The target is a lipocalin-like domain-containing protein from Bacteroidota, and the binder is a 79-residue minibinder.

Target sequence: MTLKNKLIPISLILAIMIFVSCQRNNLNNNPSQAKNTKINKREFSIDTFSTFPPEINGCSCYFSNDSIEFKKGGYIYIEDFEGTSFLKINGTLTKFILTDAKEIDSLTTLSKYKSKSLNMTLEIKDGKQSGDETSLKTGKITITDKKGKIITKTFYGECGC

Starting binder sequence: SEEARKKKVAKLKKKFKKALGEFYDRLLKGEDPNSPAMQAFREAEQKVEDRIEQKAQGGMSVKELVRKLLVLFFQEMNQ

Structure prediction before any mutation:
Amino acid sequence: MTLKNKLIPISLILAIMIFVSCQRNNLNNNPSQAKNTKINKREFSIDTFSTFPPEINGCSCYFSNDSIEFKKGGYIYIEDFEGTSFLKINGTLTKFILTDAKEIDSLTTLSKYKSKSLNMTLEIKDGKQSGDETSLKTGKITITDKKGKIITKTFYGECGC
Amino acid sequence: SEEARKKKVAKLKKKFKKALGEFYDRLLKGEDPNSPAMQAFREAEQKVEDRIEQKAQGGMSVKELVRKLLVLFFQEMNQ
Repeated sequence: MTLKNKLIPISLILAIMIFVSCQRNNLNNNPSQAKNTKINKREFSIDTFSTFPPEINGCSCYFSNDSIEFKKGGYIYIEDFEGTSFLKINGTLTKFILTDAKEIDSLTTLSKYKSKSLNMTLEIKDGKQSGDETSLKTGKITITDKKGKIITKTFYGECGC
Repeated sequence: SEEARKKKVAKLKKKFKKALGEFYDRLLKGEDPNSPAMQAFREAEQKVEDRIEQKAQGGMSVKELVRKLLVLFFQEMNQ
């Protein structure tokens, strides 16, 4: 899926970045297409998993659909603080790599990740300390595929050592 | 102690470079070394590395600091 659609040359991407820094209203392609999608194709799902990926040791973030699932050890998102995260998409544990991040206020970080075929935006809001080296986190995960299908989930969880 | 701080700085540099290598492999592999994107990458990397010793002085853990360094890198890269 993802590899067959990599026909866009890298130089075109760089040209778009240069334009954005110089002129804001000069862009031709506006992908404001949200509505599609009464196509008869099943949506992808974000599944719960309980086993930490083997790559993740020590300090991590581990987020769940809500506090009830969190207490049961059911997660939808686990990361290592070092630019790698995992979600289970349509039953497959999927690795994502950090590709952008910024602090949008003193308590909130917005990050973007990519897998081979999916884009993810992660908004994390800092919460209270929950243990000696742990703190609560809430926020939103948005995953988009190349056809513009979008899944958004709120989460409850914890980051810590 | 000064020895602990030096070890912390070295570990931060190593982990930070590893994380940037993953980003490079996913998004920049094959890019012209002299392109504006590669220049922005190298400049952002250097600016963040120059601040690692200052950032290492606090009590924050190495992994938390790596996360903060990555945020700074992307803010510098995307200016």

All structures and outcomes here are computed, not measured: each effect on binding was judged from how a structure prediction model scored the modelled interface.

### Design 1: E22Q

The first substitution was made in the starting sequence, which served as the first working design. E22 sat on helix 1 of the binder, where it packed against the target's I97. E22Q kept the side chain's size but removed its negative charge.

On the binder, E22Q was predicted to leave binding flat against the working design, which therefore stayed as it was. Q22 still packed on I97 and added a hydrogen bond to the target's T84. The new bond probably counted for little because the side chain was otherwise so similar.

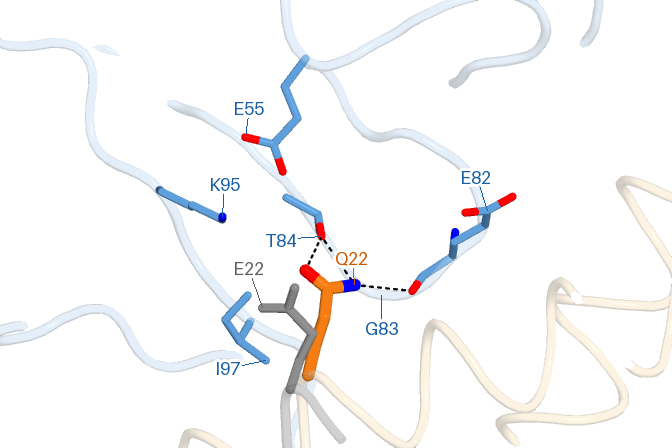
Close-up of E22Q, with the old side chain in gray, the new one in orange and target residues including E82, T84 and I97 in blue. These views use one predicted model apiece and draw its polar contacts as dashes; the discussion ignores those that don't recur across predictions.

### Design 2: F74V

F74, on helix 3 of the binder, packed against four target residues in a row: L98, T99, D100 and A101. F74V replaced its aromatic ring with a much smaller branched side chain.

Introducing F74V into the binder was predicted to decrease its affinity for the target by a wide margin, and the substitution was dropped. The model no longer placed the binder with confidence, so no new contacts can be described. Valine probably had too little bulk to cover the surface that the ring had covered.

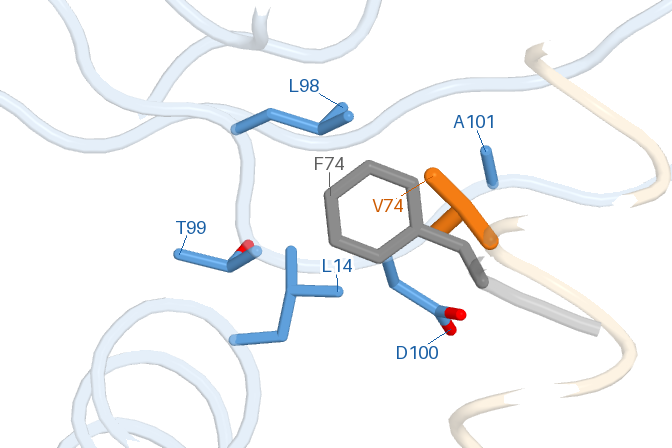
Close-up of F74V, with the target's L98, T99, D100 and A101.

### Design 3: F74L

The same position was changed again, still in the starting sequence. Leucine is larger than valine and just as greasy, but it lacks the aromatic ring that lay against L98 through A101.

The F74L variant was predicted to lose affinity, again heavily, and was not kept. Its placement on the target was also uncertain. Since two hydrophobic replacements both fell far short, greasiness alone was probably not enough here, and the size or flatness of the ring seemed to matter.

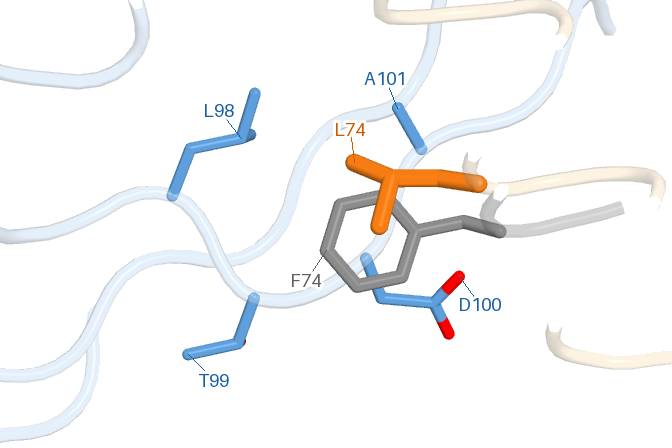
Close-up of F74L, with the target's L98, T99, D100 and A101.

### Design 4: D32S + K63G + Q75E

Three substitutions came together. D32 lay in a loop of the binder and had no steady contact with the target. K63, on helix 3, packed on the target's C59, F81 and E82 and formed hydrogen bonds to the backbone of N57 and C59. Q75, further along helix 3, packed on K102.

On the binder, D32S + K63G + Q75E was predicted to bring binding up against the working design, and all three were carried forward. The contacts do not explain why. S32 still met nothing, G63 kept only light contact, and E75 only brushed A101, K102 and E103. Elsewhere, A19 now packed on E82, and E64 formed a salt bridge with K137. The gain belongs to the group, as no single member was isolated.

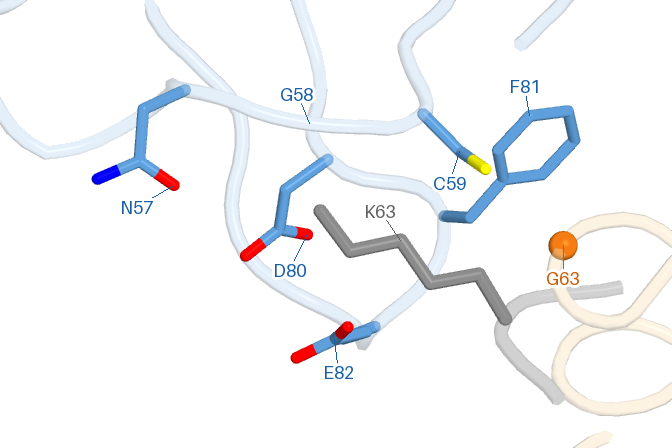
Close-up of K63G, with target residues including N57, C59, F81 and E82.

### Design 5: K15E

K15, on helix 1 of the binder, packed on the target's E82 and formed a salt bridge with it. K15E reversed the charge at that point.

Introducing K15E into the binder was predicted to decrease its affinity for the target, so K15 was retained. E15 now sat close to E82 with the same negative charge, and repulsion between the two is the likely cause. New contacts made by E64, K68 and V71 did not make up for it.

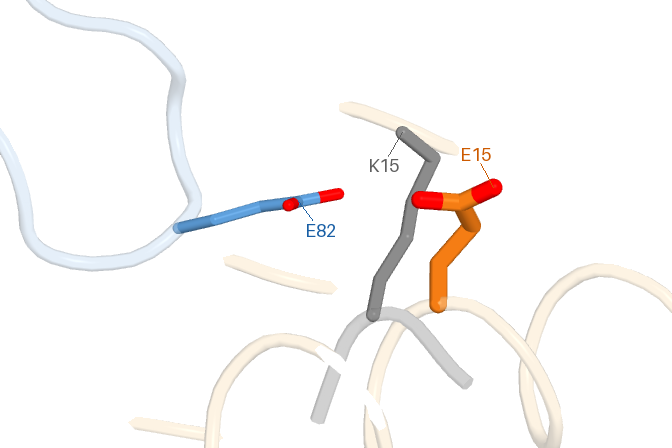
Close-up of K15E, with the target's E82.

### Design 6: F23L

F23 lay on helix 1 and packed on the target's T99. F23L kept the side chain hydrophobic but made it smaller and removed the ring, much as F74L had done on helix 3.

The F23L variant was predicted to gain affinity, and L23 joined the working design. Its own contact shrank to a light touch on L98, so the gain is hard to credit to that side chain directly. It may instead reflect a small resettling of the interface: E64 gained a hydrogen bond to S135 and V71 packed on A101, although K15 and E22 lost some packing.

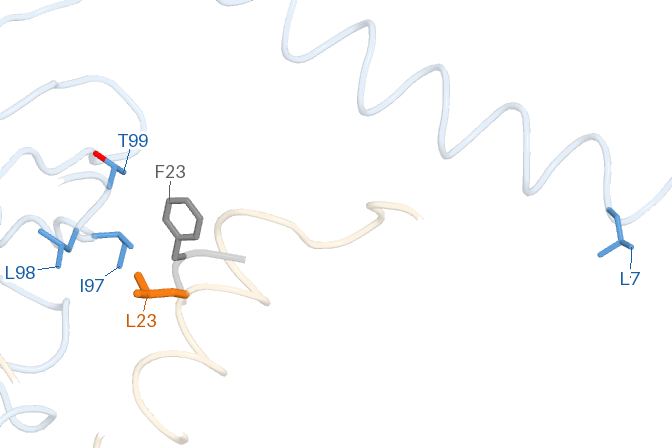
Close-up of F23L, with the target's I97, L98 and T99.

### Design 7: K18R + E64S + V66E

K18, on helix 1, made slight contact with the target's E82. On helix 3, E64 packed on F81, formed a hydrogen bond to S135 and made a salt bridge with K137, while V66 lightly touched F81 and E82.

On the binder, K18R + E64S + V66E was predicted to take binding down against the working design, and none of the three was kept. R18 formed a salt bridge with E82, but K15 lost its own. E66 packed on F81, while S64 touched nothing steadily. The loss of E64's charge opposite K137 is a plausible reason, though the three effects cannot be separated.

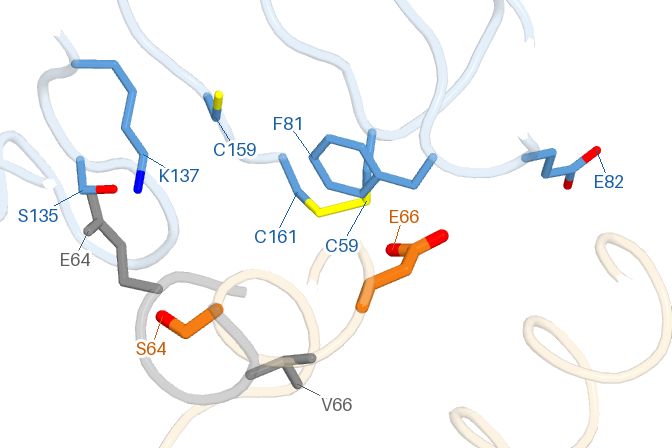
Close-up of E64S and V66E, with target residues including F81, E82, S135 and K137.

### Design 8: N34D

N34 sat in a loop of the binder, away from any steady contact with the target. N34D added a negative charge there.

Introducing N34D into the binder was predicted to leave its affinity for the target unchanged, and N34 stayed. D34 made no steady contact either. The modelled pose shifted somewhat, but a side chain this far from the target would be expected to have little direct effect.

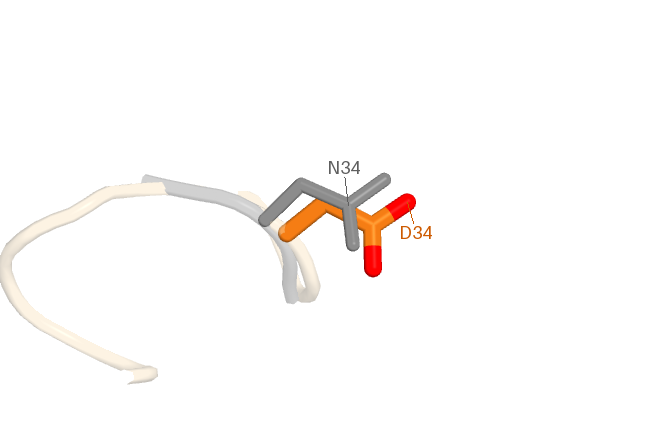
Close-up of N34D, with the old binder laid onto the new pose and no target residue close enough to be drawn.

### Design 9: E75G

By this stage E75, one of the substitutions carried forward on helix 3, packed on the target's K102 and formed a hydrogen bond to the backbone of E103. E75G removed the side chain altogether.

The E75G variant was predicted to lose affinity, and E75 was kept. G75 had no steady contact with the target. With no side chain, glycine could supply neither the packing nor the hydrogen bond, which probably accounts for the loss.

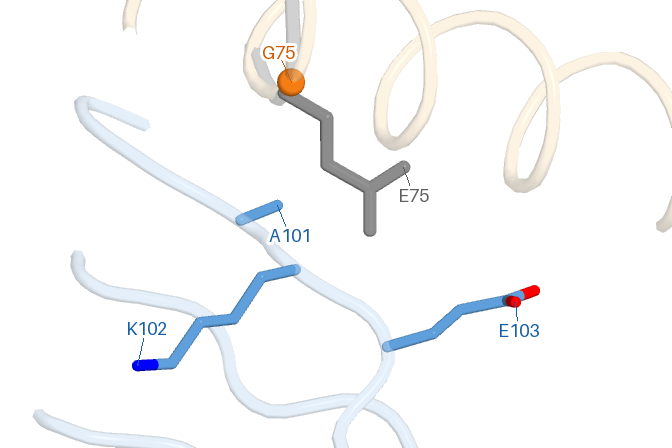
Close-up of E75G, with the target's A101, K102 and E103.

### Design 10: L70T

L70, on helix 3 of the binder, packed on the target's E82 and L98. L70T put a smaller, more polar side chain in its place.

On the binder, L70T was predicted to send binding far down against the working design, so L70 remained. T70 only grazed F81 and L98. E64 also lost its packing on F81, and K68 lost its salt bridge with E103. Threonine was probably too small and too polar to replace leucine against L98.

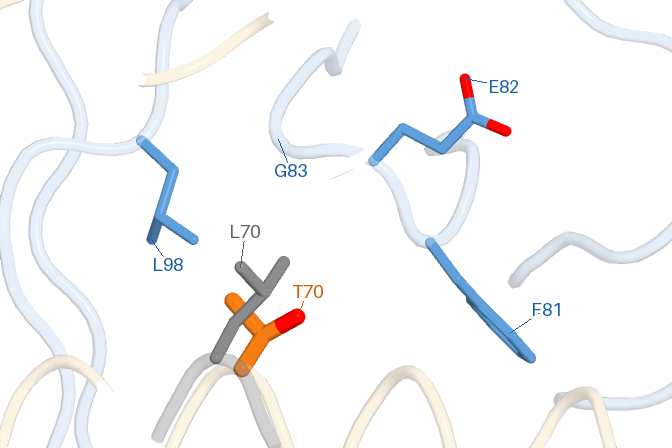
Close-up of L70T, with the target's F81, E82 and L98.

### Design 11: E64L + L70M + E75K

Three helix 3 positions changed at once. E64 held F81, S135 and K137, L70 packed on E82 and L98, and E75 packed on K102 and bonded to the backbone of E103.

Introducing E64L + L70M + E75K into the binder was predicted to decrease its affinity for the target severely, and all three were dropped. No trustworthy placement emerged, so the new contacts are unknown. Two of the changes removed a negative charge near a target lysine, which may have contributed, but the blame cannot be divided.

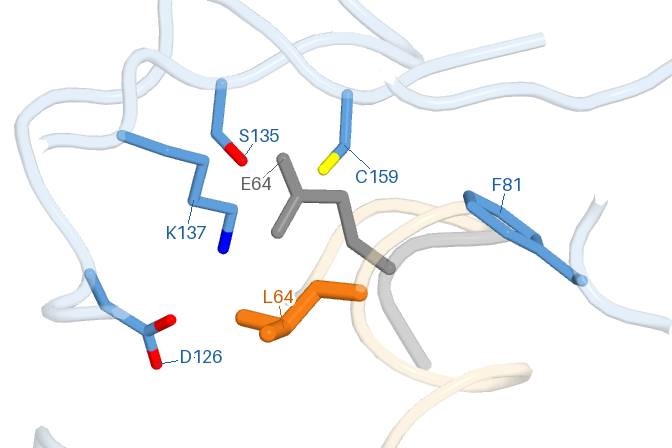
Close-up of E64L, with target residues including F81, S135 and K137.

### Design 12: E75D

E75D kept the negative charge that lay near the target's K102 but shortened the side chain that carried it.

The E75D variant was predicted to lose affinity, and E75 was kept. D75 made only slight contact with A101, and the pose shifted. Aspartate was probably too short to keep the packing on K102 and the hydrogen bond to E103's backbone.

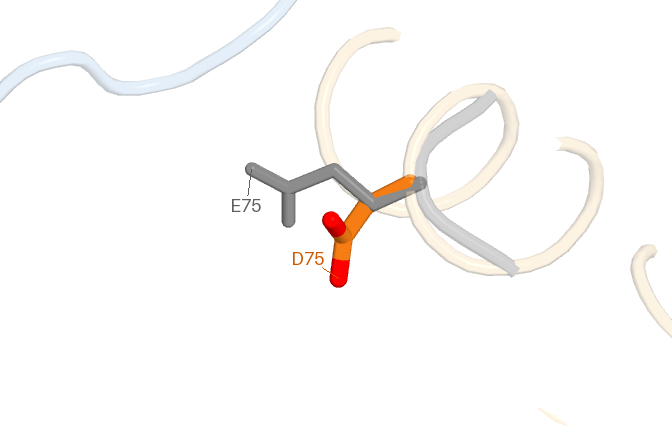
Close-up of E75D, with the old binder laid onto the new pose and no target residue close enough to be drawn.

### Design 13: L23K

L23, carried forward from an earlier design, rested lightly against the target's L98. L23K replaced it with a long, positively charged side chain.

On the binder, L23K was predicted to push binding far down against the working design, and L23 stayed. K23 made only slight contact with E82, and the pose shifted. A charged group was probably a poor substitute for a hydrophobic one beside L98.

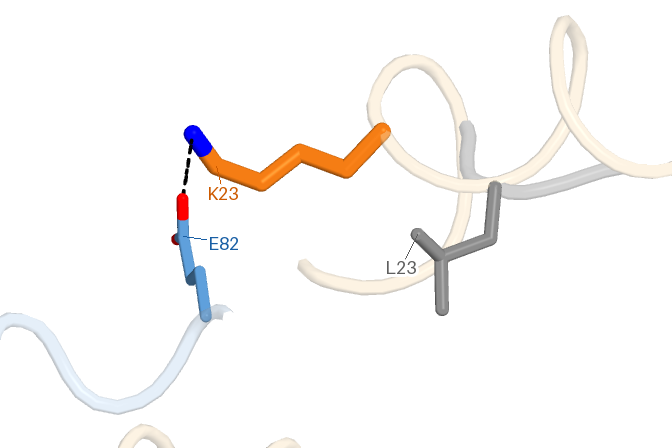
Close-up of L23K, with the old binder laid onto the new pose and the target's E82.

### Design 14: R26L + E64M + E75D

R26, on helix 1, packed on the target's I97 but lay close to K95, which carries the same charge. E64 and E75 made the helix 3 contacts already described.

Introducing R26L + E64M + E75D into the binder was predicted to decrease its affinity for the target greatly, and nothing was carried forward. The placement was again unreliable. E75D alone had been predicted to cost less than this, so R26L, E64M or the combination probably added to the damage.

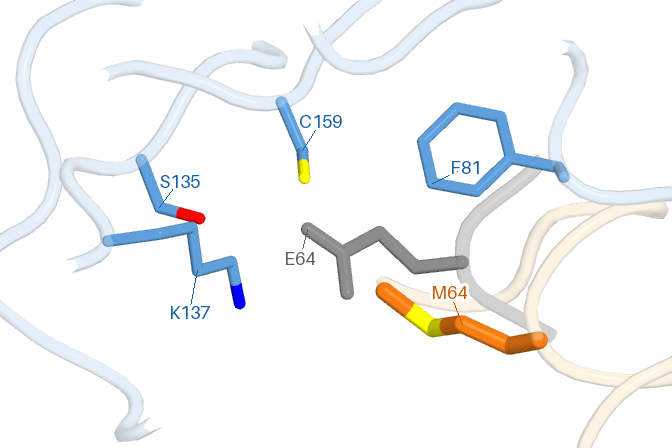
Close-up of E64M, with the variant laid onto the earlier design's pose and target residues including F81, S135 and K137.

### Design 15: E22K

Since F23L had been adopted, E22 had no longer held steady contact with the target. E22K reversed its charge.

The E22K variant was predicted to gain affinity, and K22 entered the working design. It formed salt bridges with the target's D80 and E82, and this pairing of opposite charges is the likely source of the gain. R26 also gained a hydrogen bond to the backbone of G83.

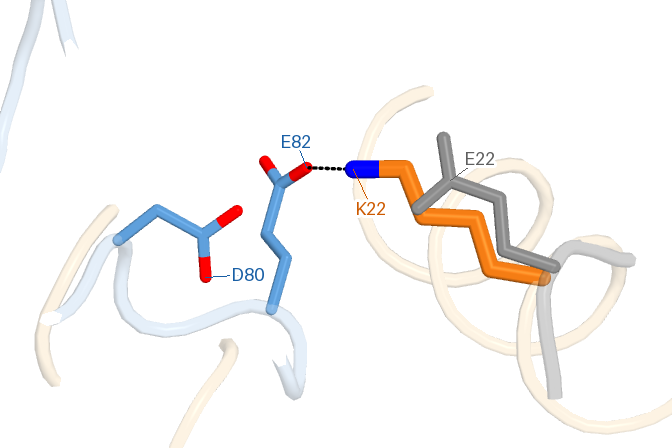
Close-up of E22K, with the target's D80 and E82.

### Design 16: E75Q

E75Q restored the starting residue at this position, in a binder that had changed around it. E75 was packing on K102 and bonding to the backbone of E103.

On the binder, E75Q was predicted to leave binding flat against the working design, which kept E75. Q75 made the same two contacts, although K68 lost its salt bridge with E103. Glutamine is close to glutamate in size, so reach probably mattered more here than charge.

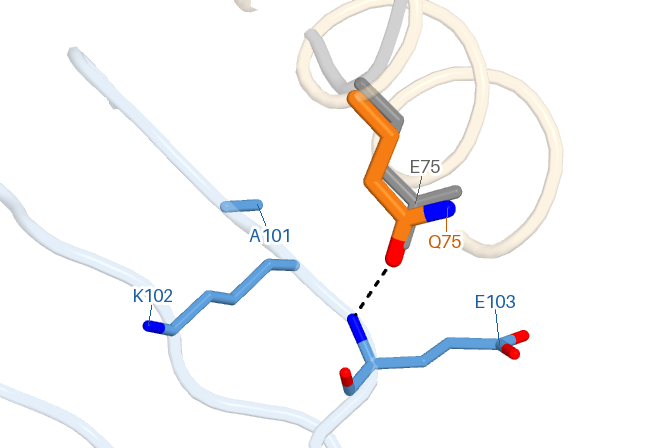
Close-up of E75Q, with the target's A101, K102 and E103.

### The final design

The best design overall was the one reached with E22K. It carries E22K, F23L, D32S, K63G and Q75E, and its affinity was predicted to be far better than that of the starting binder.

Final binder sequence: SEEARKKKVAKLKKKFKKALGKLYDRLLKGESPNSPAMQAFREAEQKVEDRIEQKAQGGMSVGELVRKLLVLFFEEMNQ

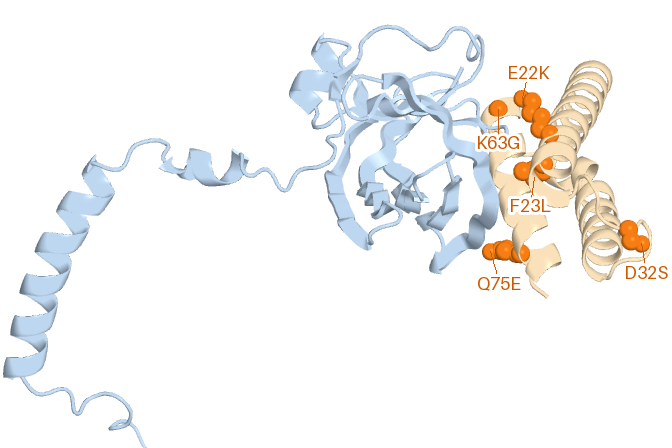
The whole final complex, with the target in pale blue, the binder in pale orange and the side chains that differ from the start as orange spheres.

### What this target wants from a binder

The predictions favor a hydrophobic core on helix 3. Position 74 wants phenylalanine against L98 through A101, as neither valine nor leucine could replace it. Position 70 wants leucine, and threonine was a poor stand-in. On helix 1, position 23 favors leucine over phenylalanine and tolerates lysine badly.

Around that core, charge should complement the target. The acidic residues D80 and E82 favor lysine at positions 15 and 22, and a glutamate facing E82 should be avoided. R67 and K68 form modelled salt bridges with E79 and E103, but neither was tested by substitution.

Position 75 favors a side chain as long as glutamate or glutamine, since aspartate and glycine both fell short. Glutamate at 64 looks valuable beside S135 and K137, but it was only ever changed along with other residues, so that remains a likelihood. The same doubt covers D32S and K63G, whose benefit was seen only as part of a group.